# Designing a minibinder for a HEPN domain protein

The target was a HEPN domain-containing protein from the DPANN group.

Target sequence: MKEALYNAGQELKRVDHLFYVSLKYTRTADMMRHMIERLISTFSFGIESLLKYAKEEKKIDEIPSNPMMRSKLLMETFTDEEFASYMNLYLKLRKILKADYSRREEFRRHVTMTCTIDKGEVTEVNIDILKEHYETAKNFVNYVERIVEGKEEDE

Starting minibinder: NNASSAAILAALYRILGYLQSRIEYYLDRKEKNGGGDDEKDAKDEKMISALASLAKVVFKIVIRELDQ

Backbone model:
């Protein structure tokens, strides 16, 4: 569970570099999709850390291999609204990455992806929205850290 | 090694920055023309497309360097 949490932190460092270094040199939908891939990976490592914690605490029996079942099982285990918001974003990002999309304003600061997800819902992704998602991913990793690290002896 | 990777990334970002600047130049020129010269706009569109394609290739190399 510490290893998965470390890996989540490493993914966040990659997203930070993409935001604060790479993005100013290439404002493309390709960059935005790569950032989404790194965010999904961040959530996946945090989910893995929590599942290992929950199994060790005997709150669950086995860790499912399917990402949808992993998030569902954790939502049954951690019932607070904050956690639900993290899992909802994770699942939304996975849908966005799989969806067909259009692009506009590439190489401009207002570069935008537009995609349609399951219910015919039109979703726009721009730099400001990605920044919100990056901040949410940081908060999720901190949430996981508080739970997993709060069980450790610091002596 | 991290020193070599940092030097390679710096060079790649310099190339991306140049390409970004050139693409913006042609985009700005196209906006100022307001569609008044169809032949010039067609040439600018071809240049933008070529530079964008190159920038996307260089971006893929940057991602490979970051993932090392």
């Amino acid at each position: 569970m510490k290893e998965a949490l470390y890996n989540a932190g490493q993914e966040l460092k990659r997203v930070d570099h993409l935001f604060y270094v790479s993005l100013k040199y290439t404002r493309t939908a390709d960059m935005m999709r790569h950032m989404i891939e790194r965010l999904i990976s961040t959530f996946s490592f945090g989910i893995e850390s929590l599942l290992k914690y929950a199994k060790e605490e005997k709150k669950i029996d086995e860790i499912p291999s399917n990402p949808m079942m992993r998030s569902k099982l954790l939502m049954e285990t951690f019932t607070d609204e904050e956690f639900a918001s993290y899992m909802n974003l994770y699942l939304k990002l996975r849908k966005i990455l799989k969806a067909d999309y259009s692009r506009r304003e590439e190489f401009r600061r207002h570069v935008t992806m537009t995609c349609t997800i399951d219910k015919g819902e039109v979703t726009e992704v721009n730099i400001d929205i990605l920044k919100e998602h990056y901040e949410t991913a940081k908060n999720f990793v901190n949430y996981v850290e508080r739970i997993v690290e709060g069980k450790e002896e610091d002596e | 090694n991290n020193a070599s990777s940092a030097a390679i990334l710096a060079a790649l970002y310099r190339i991306l920055g140049y390409l970004q600047s050139r693409i913006e130049y042609y985009l700005d020129r196209k906006e100022k023309n307001g569609g008044g010269d169809d032949e010039k706009d067609a040439k600018d569109e071809k240049m933008i497309s070529a530079l964008a394609s190159l920038a996307k290739v260089v971006f893929k190399i940057v991602i490979r360097e970051l993932d090392q």

Every structure and binding outcome here was predicted by computation, with nothing measured in the lab.

## The two helices and their target partners

The first design carried A52F in the binder's second helix, where Ala52 sat against the target's Phe107. The substitution was expected to hurt binding. Phe52 reached both Glu106 and Phe107, but the salt bridge from the binder's Glu24 to the target's Arg27 disappeared. The ring may have been too bulky for a spot where a methyl group already made contact. The starting design stayed on as the parent, the best design so far.

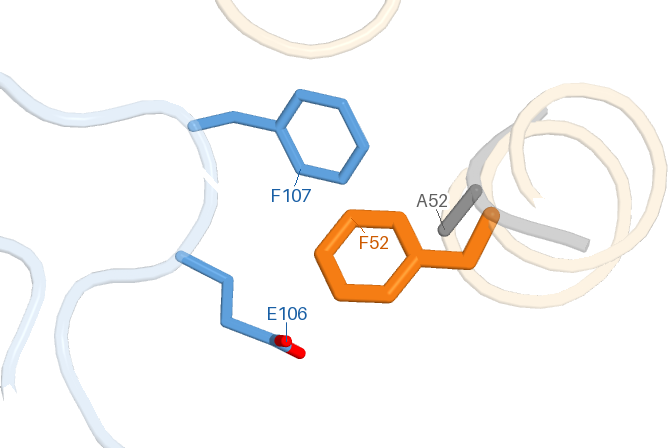
A52F beside the target's Glu106 and Phe107, with the old side chain in gray, the new one in orange and target residues in blue. Here and below, any dashes link polar atoms that lie close in one sampled model; the text goes by what most predictions agree on, which may be fewer bonds.

Further along that helix, I63Y replaced an isoleucine resting on the target's His34. This too was predicted to hurt, and it was dropped. Tyr63 kept His34, reached Leu18 and hydrogen-bonded to Arg38. Those additions do not explain the result, though a compact aliphatic side chain may simply fit here better than a long aromatic one.

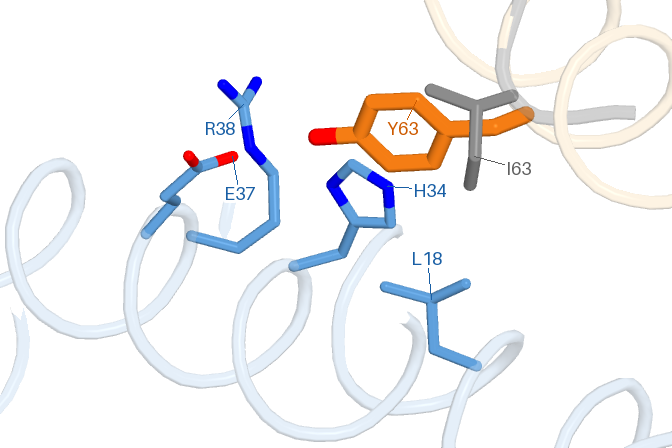
I63Y with the target's Leu18, His34, Glu37 and Arg38.

Y13H and L27I came together in the first helix. Tyr13 lay against the target's His17, Val21, Ser22 and Tyr25, with hydrogen bonds to His17 and Ser22, while Leu27 touched the target's Arg108. The pair was expected to hurt and was not kept. His13 held the other partners but lost His17, and Ile27 met Phe107 instead of Arg108. The binder's Ile63 and Leu66 picked up Leu18, while Glu24 lost its salt bridge. Histidine's shorter reach is a plausible cause, but either substitution could have been responsible.

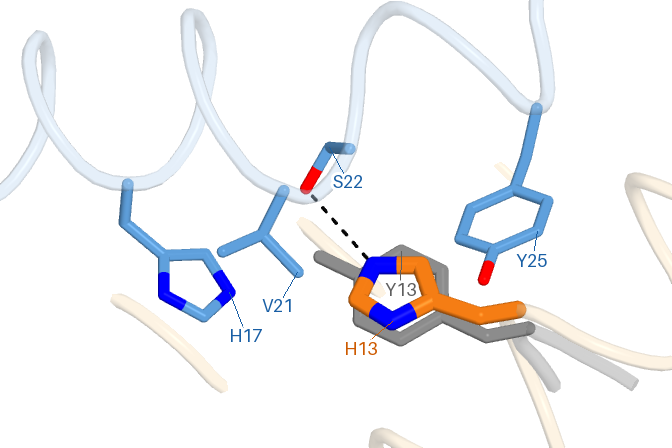
Y13H with the target's His17, Val21, Ser22 and Tyr25.

The next design combined Y13N with F59N, changing the same tyrosine and a phenylalanine that covered the target's Asp30 and Met31. Predicted binding was hurt severely, so the parent stood. Asn13 hydrogen-bonded to His17 and touched Val21 and Tyr25, but lost Ser22. Asn59 kept Met31, lost Asp30 and hydrogen-bonded to Thr26. Small amides probably could not replace the surface buried by the aromatic rings, although the loss cannot be divided between the two sites.

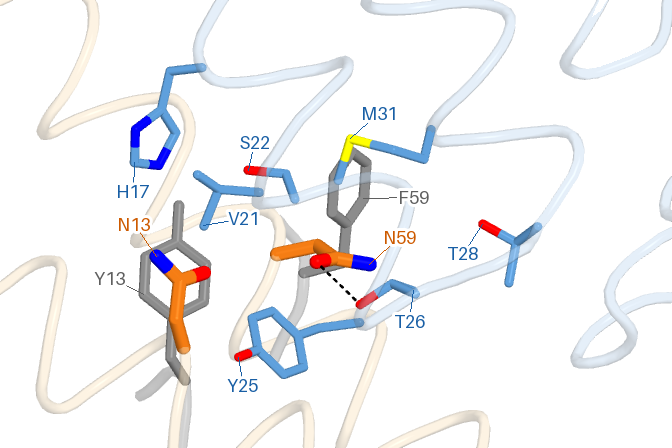
Y13N and F59N with the target's His17, Val21, Ser22, Tyr25, Thr26, Thr28 and Met31.

## Around the target's Phe107 and Arg108

L27F placed a ring where the binder's leucine leaned on Arg108. It was expected to hurt and was set aside. Phe27 still touched Arg108, and the binder's Lys56 gained contact with Phe107, but neighboring Asp28 lost its salt bridge to Arg108. The ring may have disturbed the arginine's position among its acidic partners.

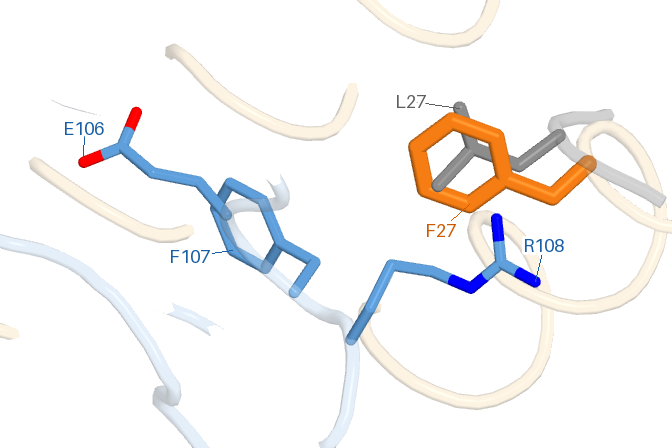
L27F with the target's Glu106, Phe107 and Arg108.

I23V and D67A followed as a pair. Ile23 lay against Phe107, and Asp67, near the binder's C terminus, only grazed the target's His34 and Arg38. Together they were expected to help, and this design became the parent. Val23 kept the Phe107 contact, Ala67 had no lasting partner, and the binder's Gln20 now touched and hydrogen-bonded to Thr26. Valine may have let the helix settle more comfortably, or alanine may have favored the helix at its end. Neither was tested alone.

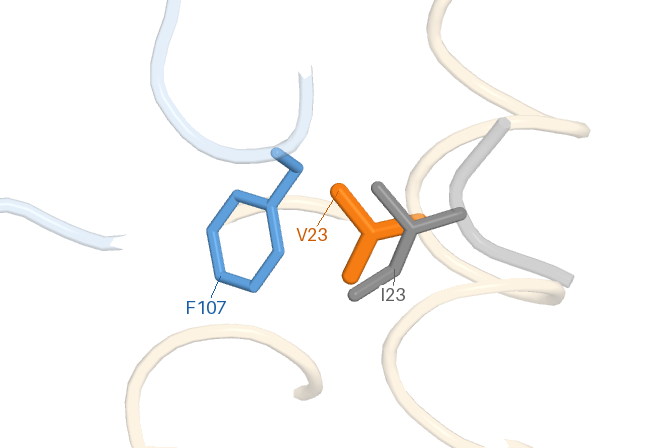
I23V beside the target's Phe107.

The next design made D28W and A52L, replacing the aspartate paired with Arg108 and the alanine beside Phe107. These were expected to hurt badly and were discarded. The complex could not be modelled reliably, so no new contacts can be described. Removing a charge partner while adding bulk at both sites may have spoiled the fit to this loop.

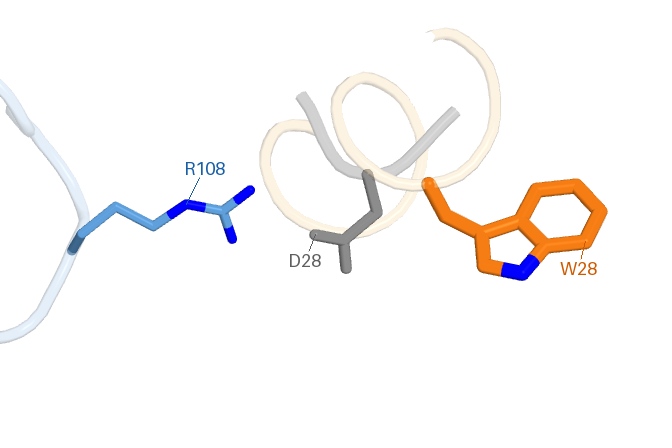
D28W near the target's Arg108, with the variant laid onto the earlier design's pose.

K56R changed a binder lysine that, in the current parent, lay against the target's Asp30 and formed a salt bridge with it. Predicted binding was essentially unchanged, and lysine stayed. Arg56 kept Asp30 and added a salt bridge to Glu106, but it also approached the positive Arg103, and Gln20 lost its hydrogen bond to Thr26. The gains and costs may have cancelled.

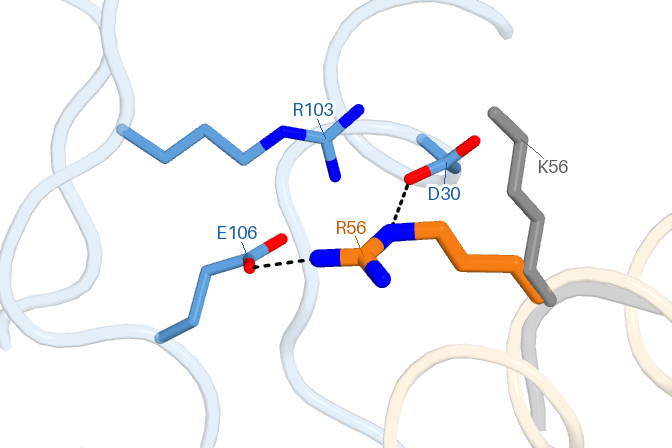
K56R among the target's Asp30, Arg103 and Glu106.

One position earlier, A55H replaced an alanine that touched Phe107. The substitution was expected to help and was carried forward. His55 lay against both Thr26 and Phe107 and hydrogen-bonded to the backbone of the target's Tyr25. The binder's Leu16 gained contact with Tyr25, while Gln20 traded its earlier Thr26 contacts and its bond to the Phe107 backbone for hydrogen bonds to the backbones of Lys24 and Thr26. Histidine probably suited this spot because its ring could fill space between the target's loops while satisfying a backbone polar group.

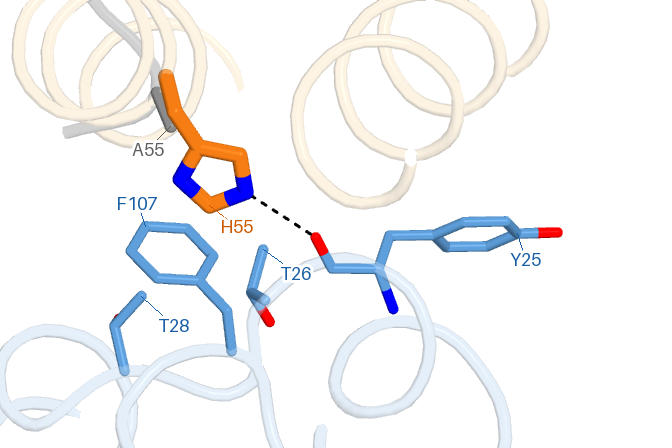
A55H with the target's Tyr25, Thr26, Thr28 and Phe107.

## The binder's outer surface and the His34 edge

I8R changed an isoleucine early in the first helix that had no consistent contact with the target. It was predicted to help, and Arg8 joined the parent. The arginine found no partner either, and the only contact change was the loss of Gln20's bond to the Thr26 backbone. The interface does not explain the gain, though a charged, helix-friendly residue might suit this part of the binder better.

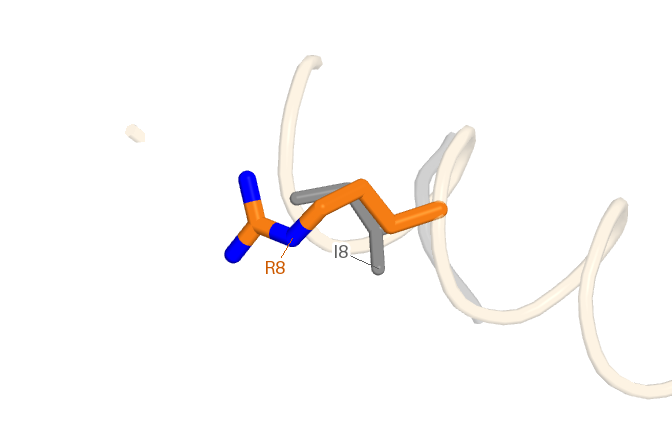
I8R, with no target residue close enough to be drawn.

L12N and I63V were then tried together. Leu12 made no regular target contact, while Ile63 rested on His34. The combination was expected to hurt and went no further. Asn12 stayed clear of the target and Val63 still touched His34, but Gln20 lost its bond to the Lys24 backbone. Asparagine could have weakened the helix, or valine could have covered His34 less well.

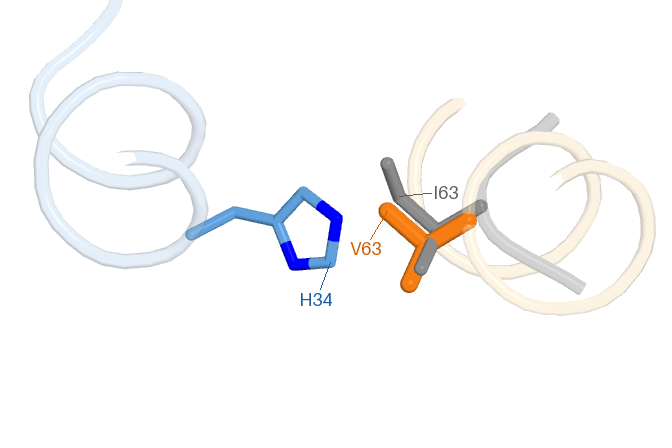
I63V beside the target's His34.

Near the N terminus, S5K replaced a serine that stood apart from the interface. It was expected to make little difference and was not adopted. Lys5 also stayed off the target, which probably explains the tolerance, although Leu16 lost its contact with Tyr25.

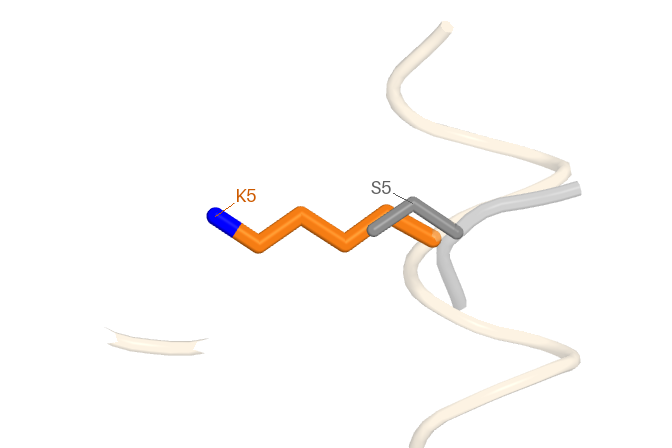
S5K, with no target residue near enough to show.

K32E reversed a charge at the far end of the first helix, where lysine had no regular target partner. The prediction was again neutral, leaving the parent in place. Glu32 formed no lasting contacts, so this position was likely too remote for its charge to matter much.

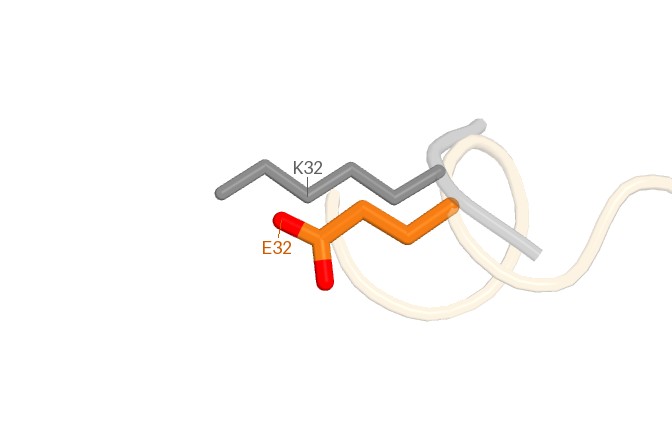
K32E, with no target residue within drawing range.

## The first helix along Phe107 and Tyr25

E24R reversed another charge, at a binder glutamate that now lay against Phe107. It was expected neither to help nor to hurt, so Glu24 remained. Arg24 hydrogen-bonded to the Phe107 backbone and touched Arg108, while Gln20 regained its bond to the Thr26 backbone and lost its packing against Arg27. The new bonds may have been offset by placing a positive charge near the target's arginines.

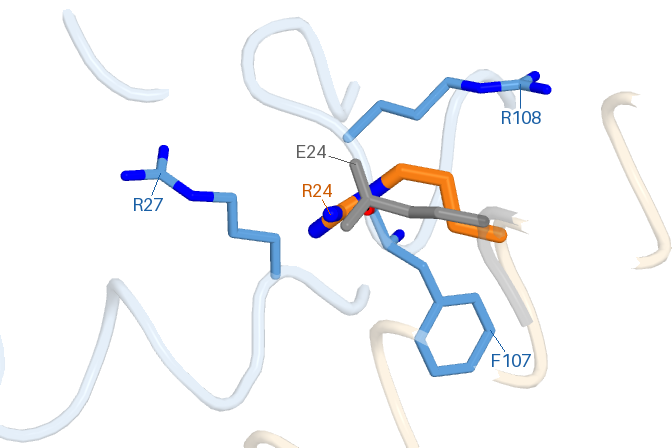
E24R with the target's Arg27, Phe107 and Arg108.

E24R was also paired with E39D, which shortened a second-helix glutamate lying away from the target. Predicted binding stayed about level, and neither substitution was kept. Arg24 made the same contacts as before, Gln20 again lost its packing against Arg27, and Asp39 found no partner. The similar outcome suggests that E39D contributed little.

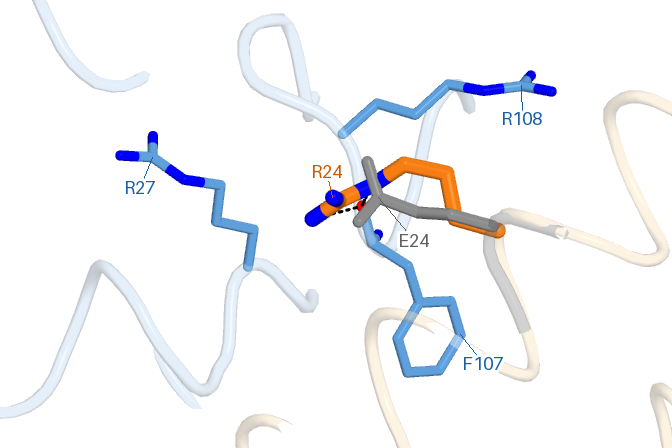
E24R from the paired design, with the target's Arg27, Phe107 and Arg108.

G17W put a tryptophan where the binder's glycine only brushed Tyr25. No clear change in binding was expected, and glycine was retained. Trp17 settled against Tyr25, so there was apparently room for a large ring, but that added contact brought no evident benefit.

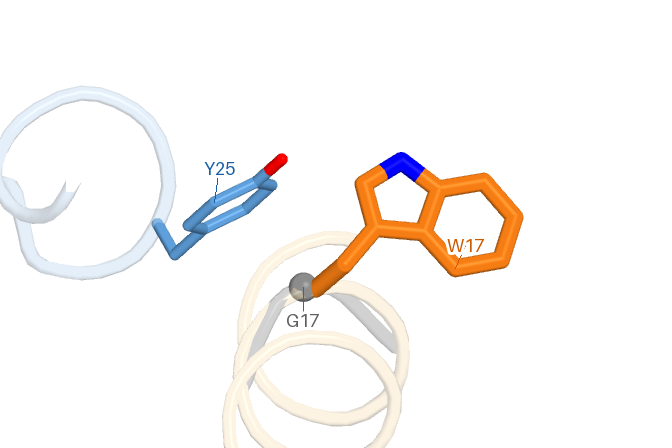
G17W beside the target's Tyr25.

## The complex as a whole

The best design carried I8R, I23V, A55H and D67A. It was predicted to bind far better than the starting minibinder, and its interface was modelled with confidence.

Final sequence: NNASSAARLAALYRILGYLQSRVEYYLDRKEKNGGGDDEKDAKDEKMISALASLHKVVFKIVIRELAQ

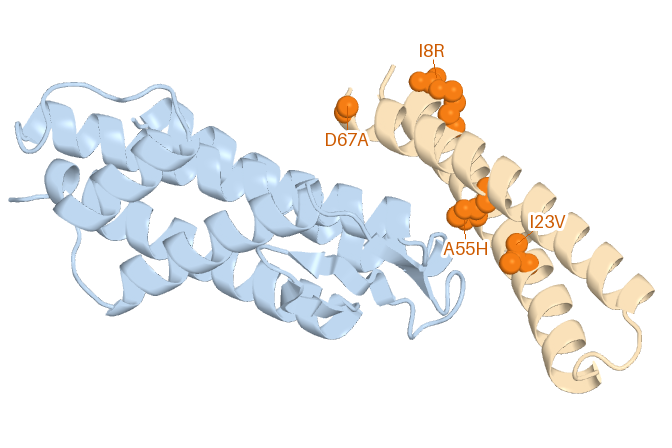
The final complex, with the target in pale blue, the binder in pale orange and the side chains that differ from the start as orange spheres.

## What this target wants from a binder

The predictions favor a close fit around the target's Phe107, with small side chains at binder positions 23 and 52, here valine and alanine. Histidine at 55 gave the clearest gain traceable to the interface, touching Phe107 and Thr26 while bonding to the Tyr25 backbone. Nearby, Leu16 covered Tyr25 and Thr26, and Gln20 supplied hydrogen bonds to the target's backbone.

The models also favor keeping Tyr13 against Val21, Ser22 and Tyr25, and Phe59 against Thr26, Asp30 and Met31, although these aromatics were only changed in paired designs. Ile63 and Leu66 provided aliphatic cover for the target's His34 and His17. The target's Arg108 was served by Leu27 and the acidic Asp28 and Glu31, and its Asp30 by either lysine or arginine at 56. Away from the interface, arginine was preferred to isoleucine at 8, while the changes tried at 5, 32 and 39 mattered little.

The predictions argue against phenylalanine at 27 or 52, tyrosine at 63, replacing both Tyr13 and Phe59 with small polar residues, and adding bulk at 28 and 52 together. Extra contacts alone were a poor guide, since several larger side chains touched more of the target without improving predicted binding.